A leucine on a helix of ClpS, the Clp protease adaptor protein from a Chlorobiota bacterium, lay at the heart of the binding site, with hydrophobic neighbours on one side, glutamates on the other and the C-terminal strand alongside. A 93-residue minibinder was modelled with two helices against this surface. All structures and binding effects were computed, and none was measured.

Target sequence: MFLMHSTEQAPDILEIYEIETVDSQNANGNGNVILFNDDYHTFDDVIVQILKATHCSIQKAEQYTWEVHNNGKSNVFQGSIVDCLFVSAVLEEIDLKTHIEY

Starting binder sequence: LIEIIFILENGGINVIVYFELSEEEEDEEELLKSLEAAIIFVIRALQELEEEIEEEVDDEELKREFRRLKRRLKRIFAPLLLEAIERARRQQQ

The two are predicted to dock like this:
Amino acid sequence: MFLMHSTEQAPDILEIYEIETVDSQNANGNGNVILFNDDYHTFDDVIVQILKATHCSIQKAEQYTWEVHNNGKSNVFQGSIVDCLFVSAVLEEIDLKTHIEY
Amino acid sequence: LIEIIFILENGGINVIVYFELSEEEEDEEELLKSLEAAIIFVIRALQELEEEIEEEVDDEELKREFRRLKRRLKRIFAPLLLEAIERARRQQQ
């Protein structure tokens, strides 16, 4: 359940890491990033972070956030392992819980 | 020769992962595959340990510190894997 919570974000220092501007559904690898629900992030905090991490559409980010809220988890990104490492690290910058499944 | 040492501290438990990349690797694609497999192995181990910590430990500060360590390791792994990818691409030209 997502509630009101202030977000702390450190500057992203993974500048040498590139994620293609592709939708998470257009994966080129075998990895998946699973996002899990918690009790202290707001809906908007999660949406913004998904956008930052995956570069998906706002409609997709909202859909994933709803899936996490309703089902406890959502597969928010599919791609290479290097892309999954980046996506997971960005999501976890604000203490969201993720697993990489390969 | 590239030597990568991962040290994980979690409530007195240390996990050390050592990965050595050949400095004279003739097949950079093989180097890339080896590094990828090692990173996947470490990530899976970290995720399993996280689940045990969340189930058995009541200390929320320790849980947060473990998640921070996990994130820091992902930030180390990503540039290393990108470098291996670039080495493989250069060899193919």
């Amino acid at each position: 359940m997502f509630l009101m919570h202030s977000t702390e974000q450190a500057p992203d220092i993974l500048e040498i890491y590139e994620i293609e501007t592709v939708d998470s559904q257009n994966a080129n690898g075998n990895g998946n990033v699973i996002l899990f629900n918690d009790d202290y992030h707001t809906f908007d905090d999660v949406i913004v972070q998904i956008l930052k991490a995956t570069h998906c559409s706002i409609q997709k980010a909202e859909q994933y956030t709803w899936e996490v809220h309703n089902n406890g988890k959502s597969n928010v990104f599919q791609g290479s392992i290097v892309d999954c490492l980046f996506v997971s690290a960005v999501l976890e910058e604000i203490d969201l819980k993720t697993h990489i499944e390969y | 020769l590239i030597e990568i040492i991962f040290i994980l501290e979690n409530g007195g438990i240390n996990v050390i992962v050592y990965f050595e990349l050949s400095e004279e690797e003739e097949d950079e694609e093989e180097l890339l595959k080896s590094l990828e497999a090692a990173i996947i192995f470490v990530i899976r181990a970290l995720q399993e340990l996280e689940e045990e910590i969340e189930e058995e430990v009541d200390d929320e500060e320790l849980k947060r510190e473990f998640r921070r360590l996990k994130r820091r390791l992902k930030r180390i792994f990503a540039p290393l894997l990108l470098e291996a990818i670039e080495r493989a691409r250069r060899q193919q030209q």

Each design modified the best binder so far, the incumbent. Substitutions always refer to the binder, and their contact partners to the target.

The first design, Lys70Arg/Arg71Phe/Lys74Glu, altered the second helix, where both lysines formed salt bridges with target Glu92 and Arg71 rested against Ala89, Glu92 and Glu93. The predicted effect was strongly negative. No reliable complex emerged, perhaps because positive charge had been withdrawn opposite an acidic patch.

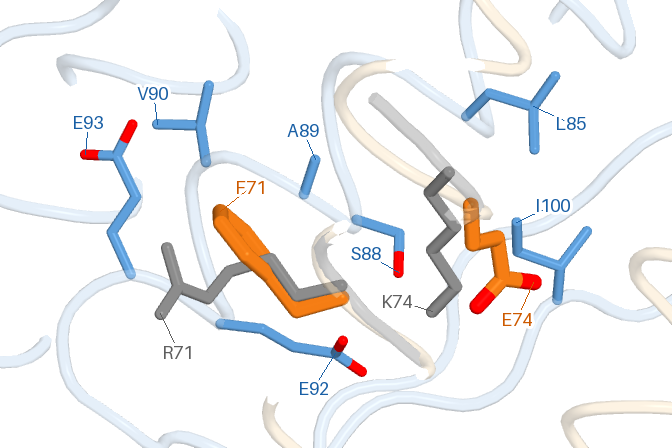
Lys74Glu and Arg71Phe are shown with old side chains in gray, new ones in orange and target residues, including Leu85, Glu92 and Glu93, in blue. The close-ups each come from a single predicted structure, whose polar contacts are dashed; the text follows the consensus of the predictions, so the two can differ.

Ile43Met/Arg71Tyr/Ala78Phe replaced the same arginine along with two residues touching target Leu85. This design was expected to be a much weaker binder. Its placement was uncertain, and either crowding around Leu85 or loss of the arginine could have been responsible.

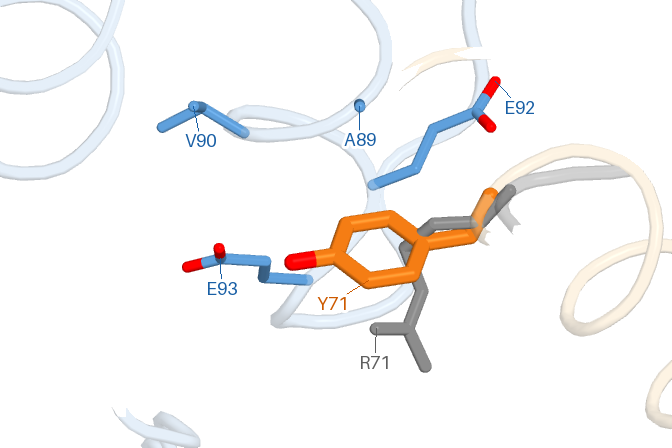
Arg71Tyr is shown beside target Ala89, Glu92 and Glu93.

In Glu36Arg/Glu54Met/Arg67Met, the original residues had respectively hydrogen-bonded to target Tyr102, paired with Lys97 and grazed Asp95. The modelled interaction got weaker. The binder shifted and Arg36 bonded to the backbone of Ala27, but neither methionine found a lasting partner, suggesting a poor exchange of polar contacts.

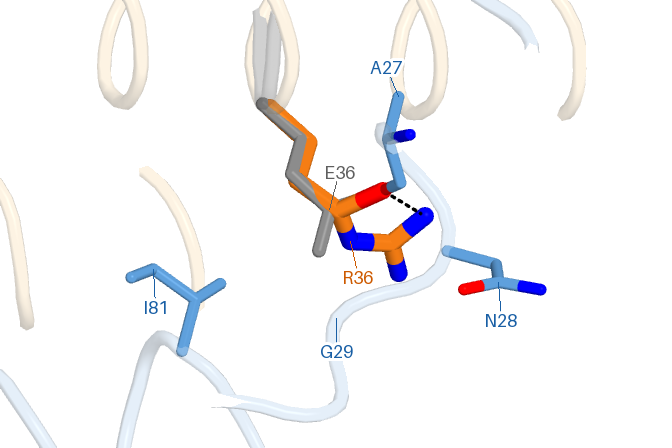
Glu36Arg appears with target Ala27 and Ile81.

Glu36Lys/Ile43Tyr/Glu51Ser changed first-helix residues that contacted target Ile81 and Tyr102, Leu85, and Lys97 and His99, respectively. It was predicted to weaken binding greatly. Without a dependable bound structure, the effects of altered charge and added bulk could not be separated.

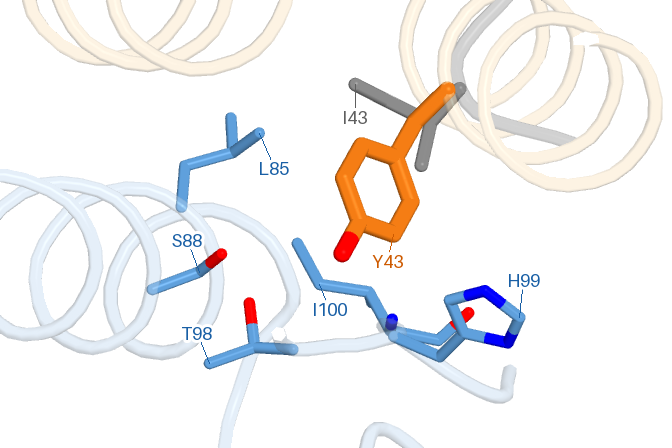
Ile43Tyr is drawn with target Leu85, Ser88 and Ile100.

Ile43Arg changed only the isoleucine lying against target Leu85. The predicted effect was strongly negative, and no convincing arrangement was found. A long, charged side chain probably suited this hydrophobic spot much less well than compact isoleucine.

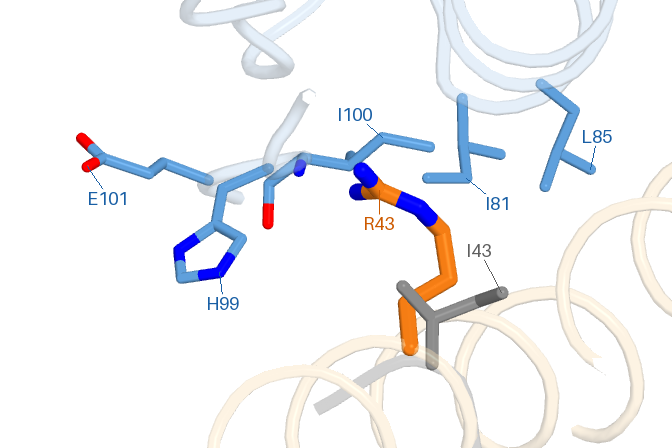
Ile43Arg is shown among target Ile81, Leu85 and Ile100.

Ile40Val/Glu52Ile/Pro79Ile shortened a residue touching target Ile81 and Tyr102 and replaced two without steady contacts. The modelled interaction got stronger, and this design became the incumbent. Val40 kept both partners, while a shift paired binder Arg67 with target Asp95 at the expense of some other polar contacts. Removing proline may have regularised the second helix, although that substitution was never isolated.

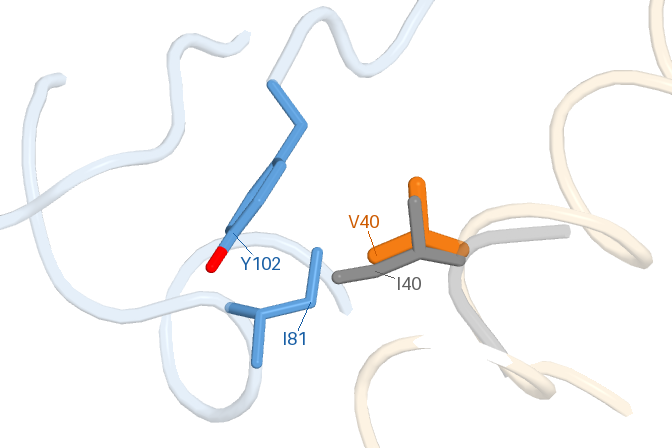
Ile40Val appears beside target Ile81 and Tyr102.

Val15Ile/Glu51Asp/Gln91Glu involved one interface residue, Glu51, which hydrogen-bonded to target His99. The result was expected to be a weaker binder. Asp51 paired with Lys97 instead as the binder moved, an exchange that did not clearly explain the loss.

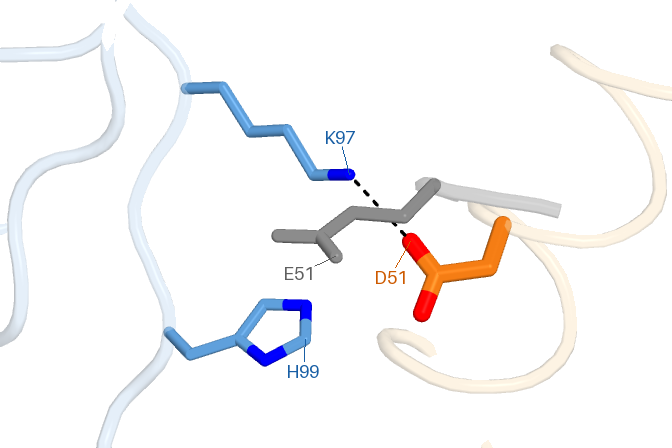
Glu51Asp is drawn with target Lys97 and His99.

In Ile43Tyr/Lys74Phe/Leu81Ile, the isoleucine had touched target Leu85 and Ile100, the lysine Leu85, Ser88 and Glu92, and the leucine Val82. These substitutions were predicted to weaken binding sharply. No trustworthy complex resulted, and earlier designs made the loss of Ile43 a plausible cause.

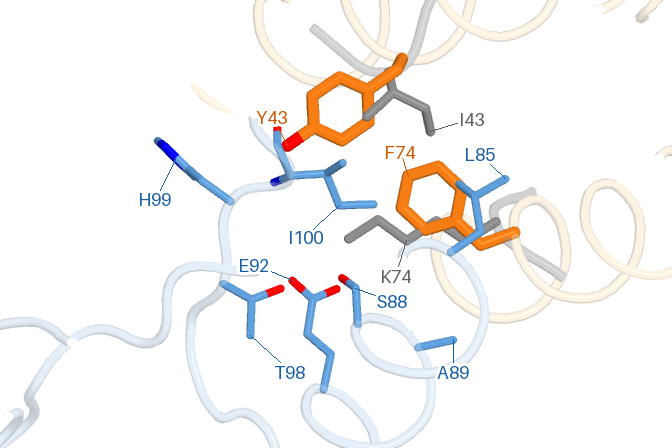
Lys74Phe and Ile43Tyr are shown with target Leu85, Ser88, Glu92 and Ile100.

Val15Ile alone altered a strand residue with no persistent target contact. The predicted effect was neutral, and the incumbent stayed. Isoleucine likewise made no contact, so it was unlikely to explain the earlier loss with Val15Ile/Glu51Asp/Gln91Glu by itself.

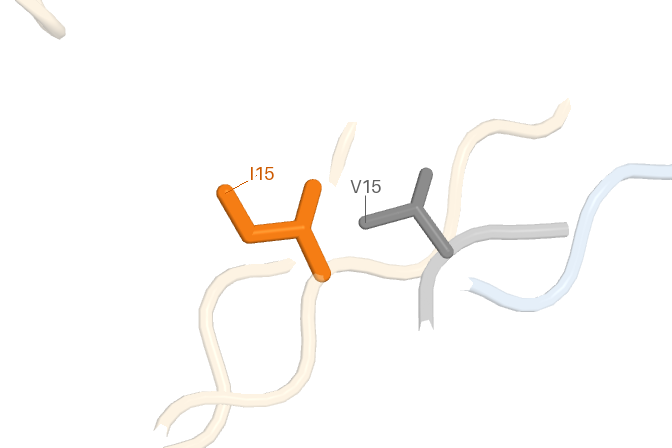
Val15Ile is shown with no target residue near enough to draw.

Ile43Trp/Lys74Trp/Arg75Ile replaced the isoleucine against target Leu85 and Ile100 and the basic residues paired with Glu92 and Glu93. The modelled interaction got much weaker. All the new side chains found hydrophobic partners, but both salt bridges disappeared and binder Val40 left target Ile81. Bulk at position 43 may have displaced the first helix.

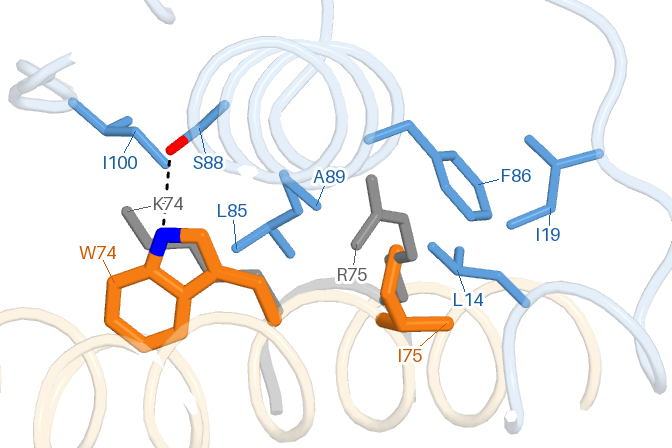
Lys74Trp and Arg75Ile appear with target Leu14, Leu85, Phe86, Ser88 and Ile100.

Lys74Tyr replaced just the lysine that lay across target Leu85, hydrogen-bonded to Ser88 and paired with Glu92. It was predicted to strengthen binding and was carried forward. Tyr74 covered Leu85, Ser88 and Ile100, and a shift brought binder Phe77 onto Leu85. The ring's broader packing apparently outweighed the lost polar bonds. The earlier losses with phenylalanine or tryptophan here may therefore have arisen from accompanying substitutions.

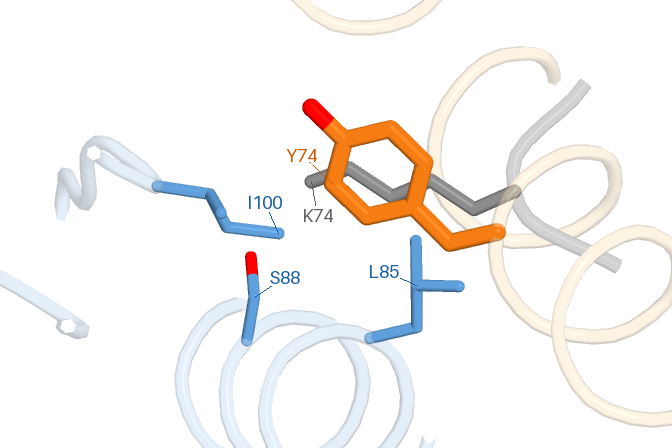
Lys74Tyr is drawn against target Leu85, Ser88 and Ile100.

In Gln47Met/Glu51Lys/Phe77Ile, the glutamine had bonded to the backbone of target Ile100, the glutamate had paired with Lys97, and the phenylalanine had touched Leu85. The predicted effect was large and negative. The binder could not be placed reliably, possibly because methionine cannot reproduce that hydrogen bond and lysine would face a like charge.

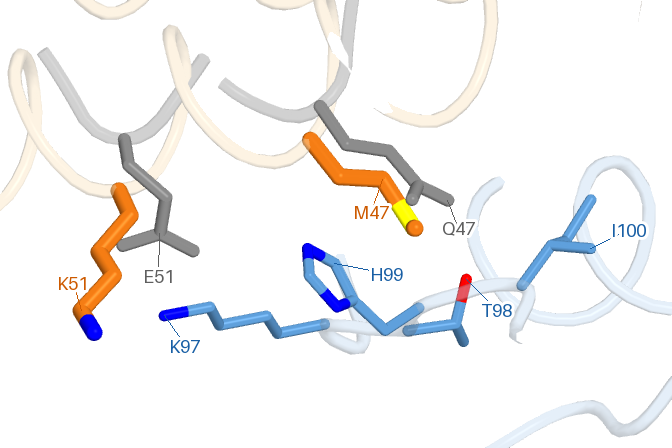
Gln47Met and Glu51Lys are shown beside target Lys97, His99 and Ile100.

Ile13Val/Glu36Leu/Val40Leu changed a non-contacting strand residue and two helix residues that both met target Ile81 and Tyr102. This design was expected to be a stronger binder and took over as incumbent. Both leucines lay against Ile81, and Leu40 also contacted Tyr102, with a backbone hydrogen bond. Better nonpolar coverage of Ile81 was a likely reason, though no single substitution could be credited.

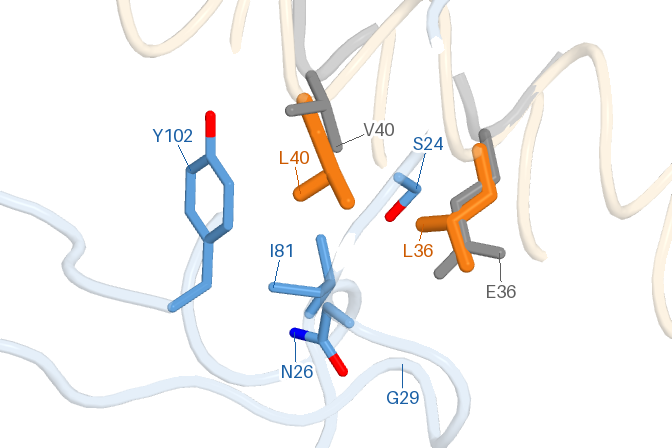
Val40Leu and Glu36Leu appear with target Asn26, Ile81 and Tyr102.

Tyr18Asp placed a charge at a strand position lacking steady target contacts. The modelled interaction was essentially unchanged, and the substitution was not kept. Asp18 found no partner either, and a new contact between binder Phe41 and target Ile19 brought no evident benefit.

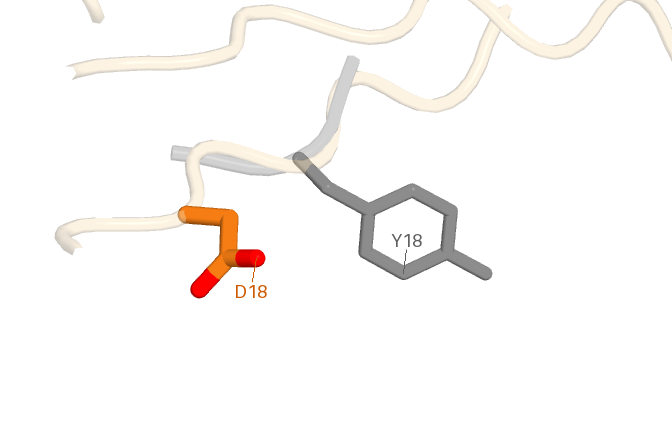
Tyr18Asp is shown without target residues, none being close enough.

Glu51Asp alone shortened the glutamate that now rested on target His99 and hydrogen-bonded to it. Predicted binding stayed about the same, leaving the incumbent in place. Asp51 engaged both Lys97 and His99, and binder Glu54 also paired with Lys97, but Arg67 lost its salt bridge to target Asp95, so gains and losses may have cancelled.

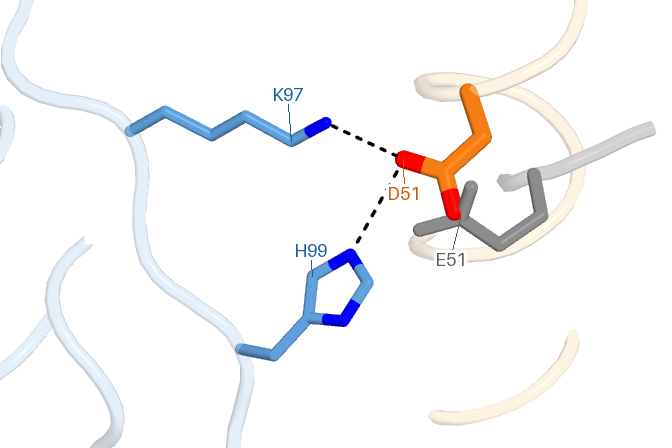
Glu51Asp appears next to target Lys97 and His99.

Phe19Ile altered a loop residue with no stable target partner. The predicted effect was negligible, and it was not adopted. Although the binder shifted, Ile19 also remained outside the interface.

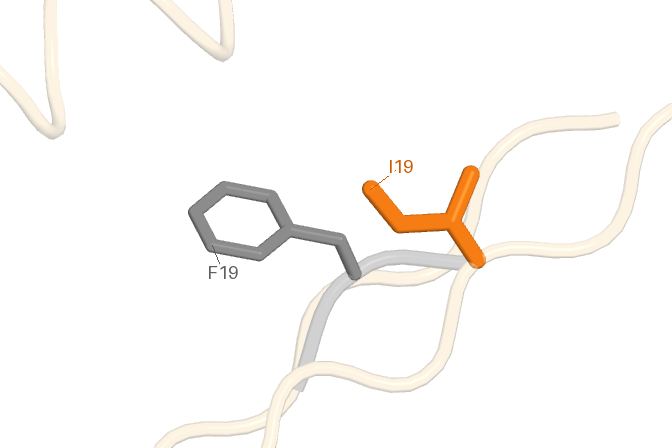
Phe19Ile is shown with no target residue within drawing range.

The best design overall thus carried Ile13Val/Glu36Leu/Ile40Leu/Glu52Ile/Lys74Tyr/Pro79Ile. Its interface was modelled with confidence, and it was expected to be a far stronger binder than the starting design.

Final binder sequence: LIEIIFILENGGVNVIVYFELSEEEEDEEELLKSLLAAILFVIRALQELEEIIEEEVDDEELKREFRRLKRRLYRIFAILLLEAIERARRQQQ

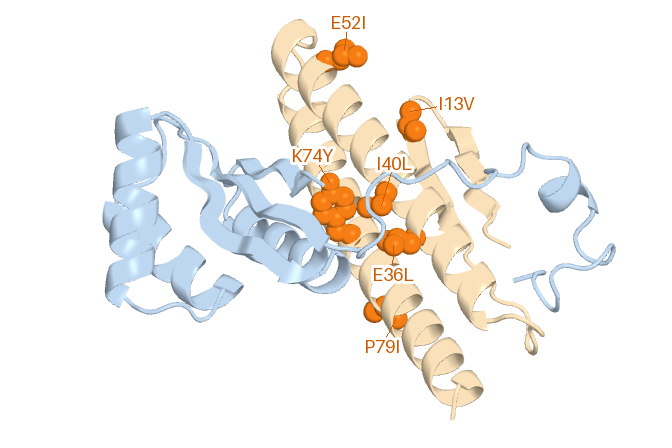
The final complex is shown with the target in pale blue, the binder in pale orange and side chains differing from the start as orange spheres.

Taken together, the predictions favoured a hydrophobic centre around target Leu85, supplied by binder Ile43, Tyr74, Phe77 and a small Ala78. Leucines extended it, at binder positions 36 and 40 over target Ile81 and at 81 and 82 over target Val82. The favoured rim was polar: Gln47 bonded to the target strand's backbone, either acidic residue served at position 51 near target His99, and Arg67, Lys70, Arg71 and Arg75 faced target Glu92, Glu93 and Asp95. The clearest change to avoid was replacing Ile43 with a longer, bulkier or charged side chain, although only arginine was tested alone. Less certainly, because the evidence came from combined substitutions, the predictions also disfavoured stripping positive charge from the rim or giving up the polar contacts at binder positions 47 and 51.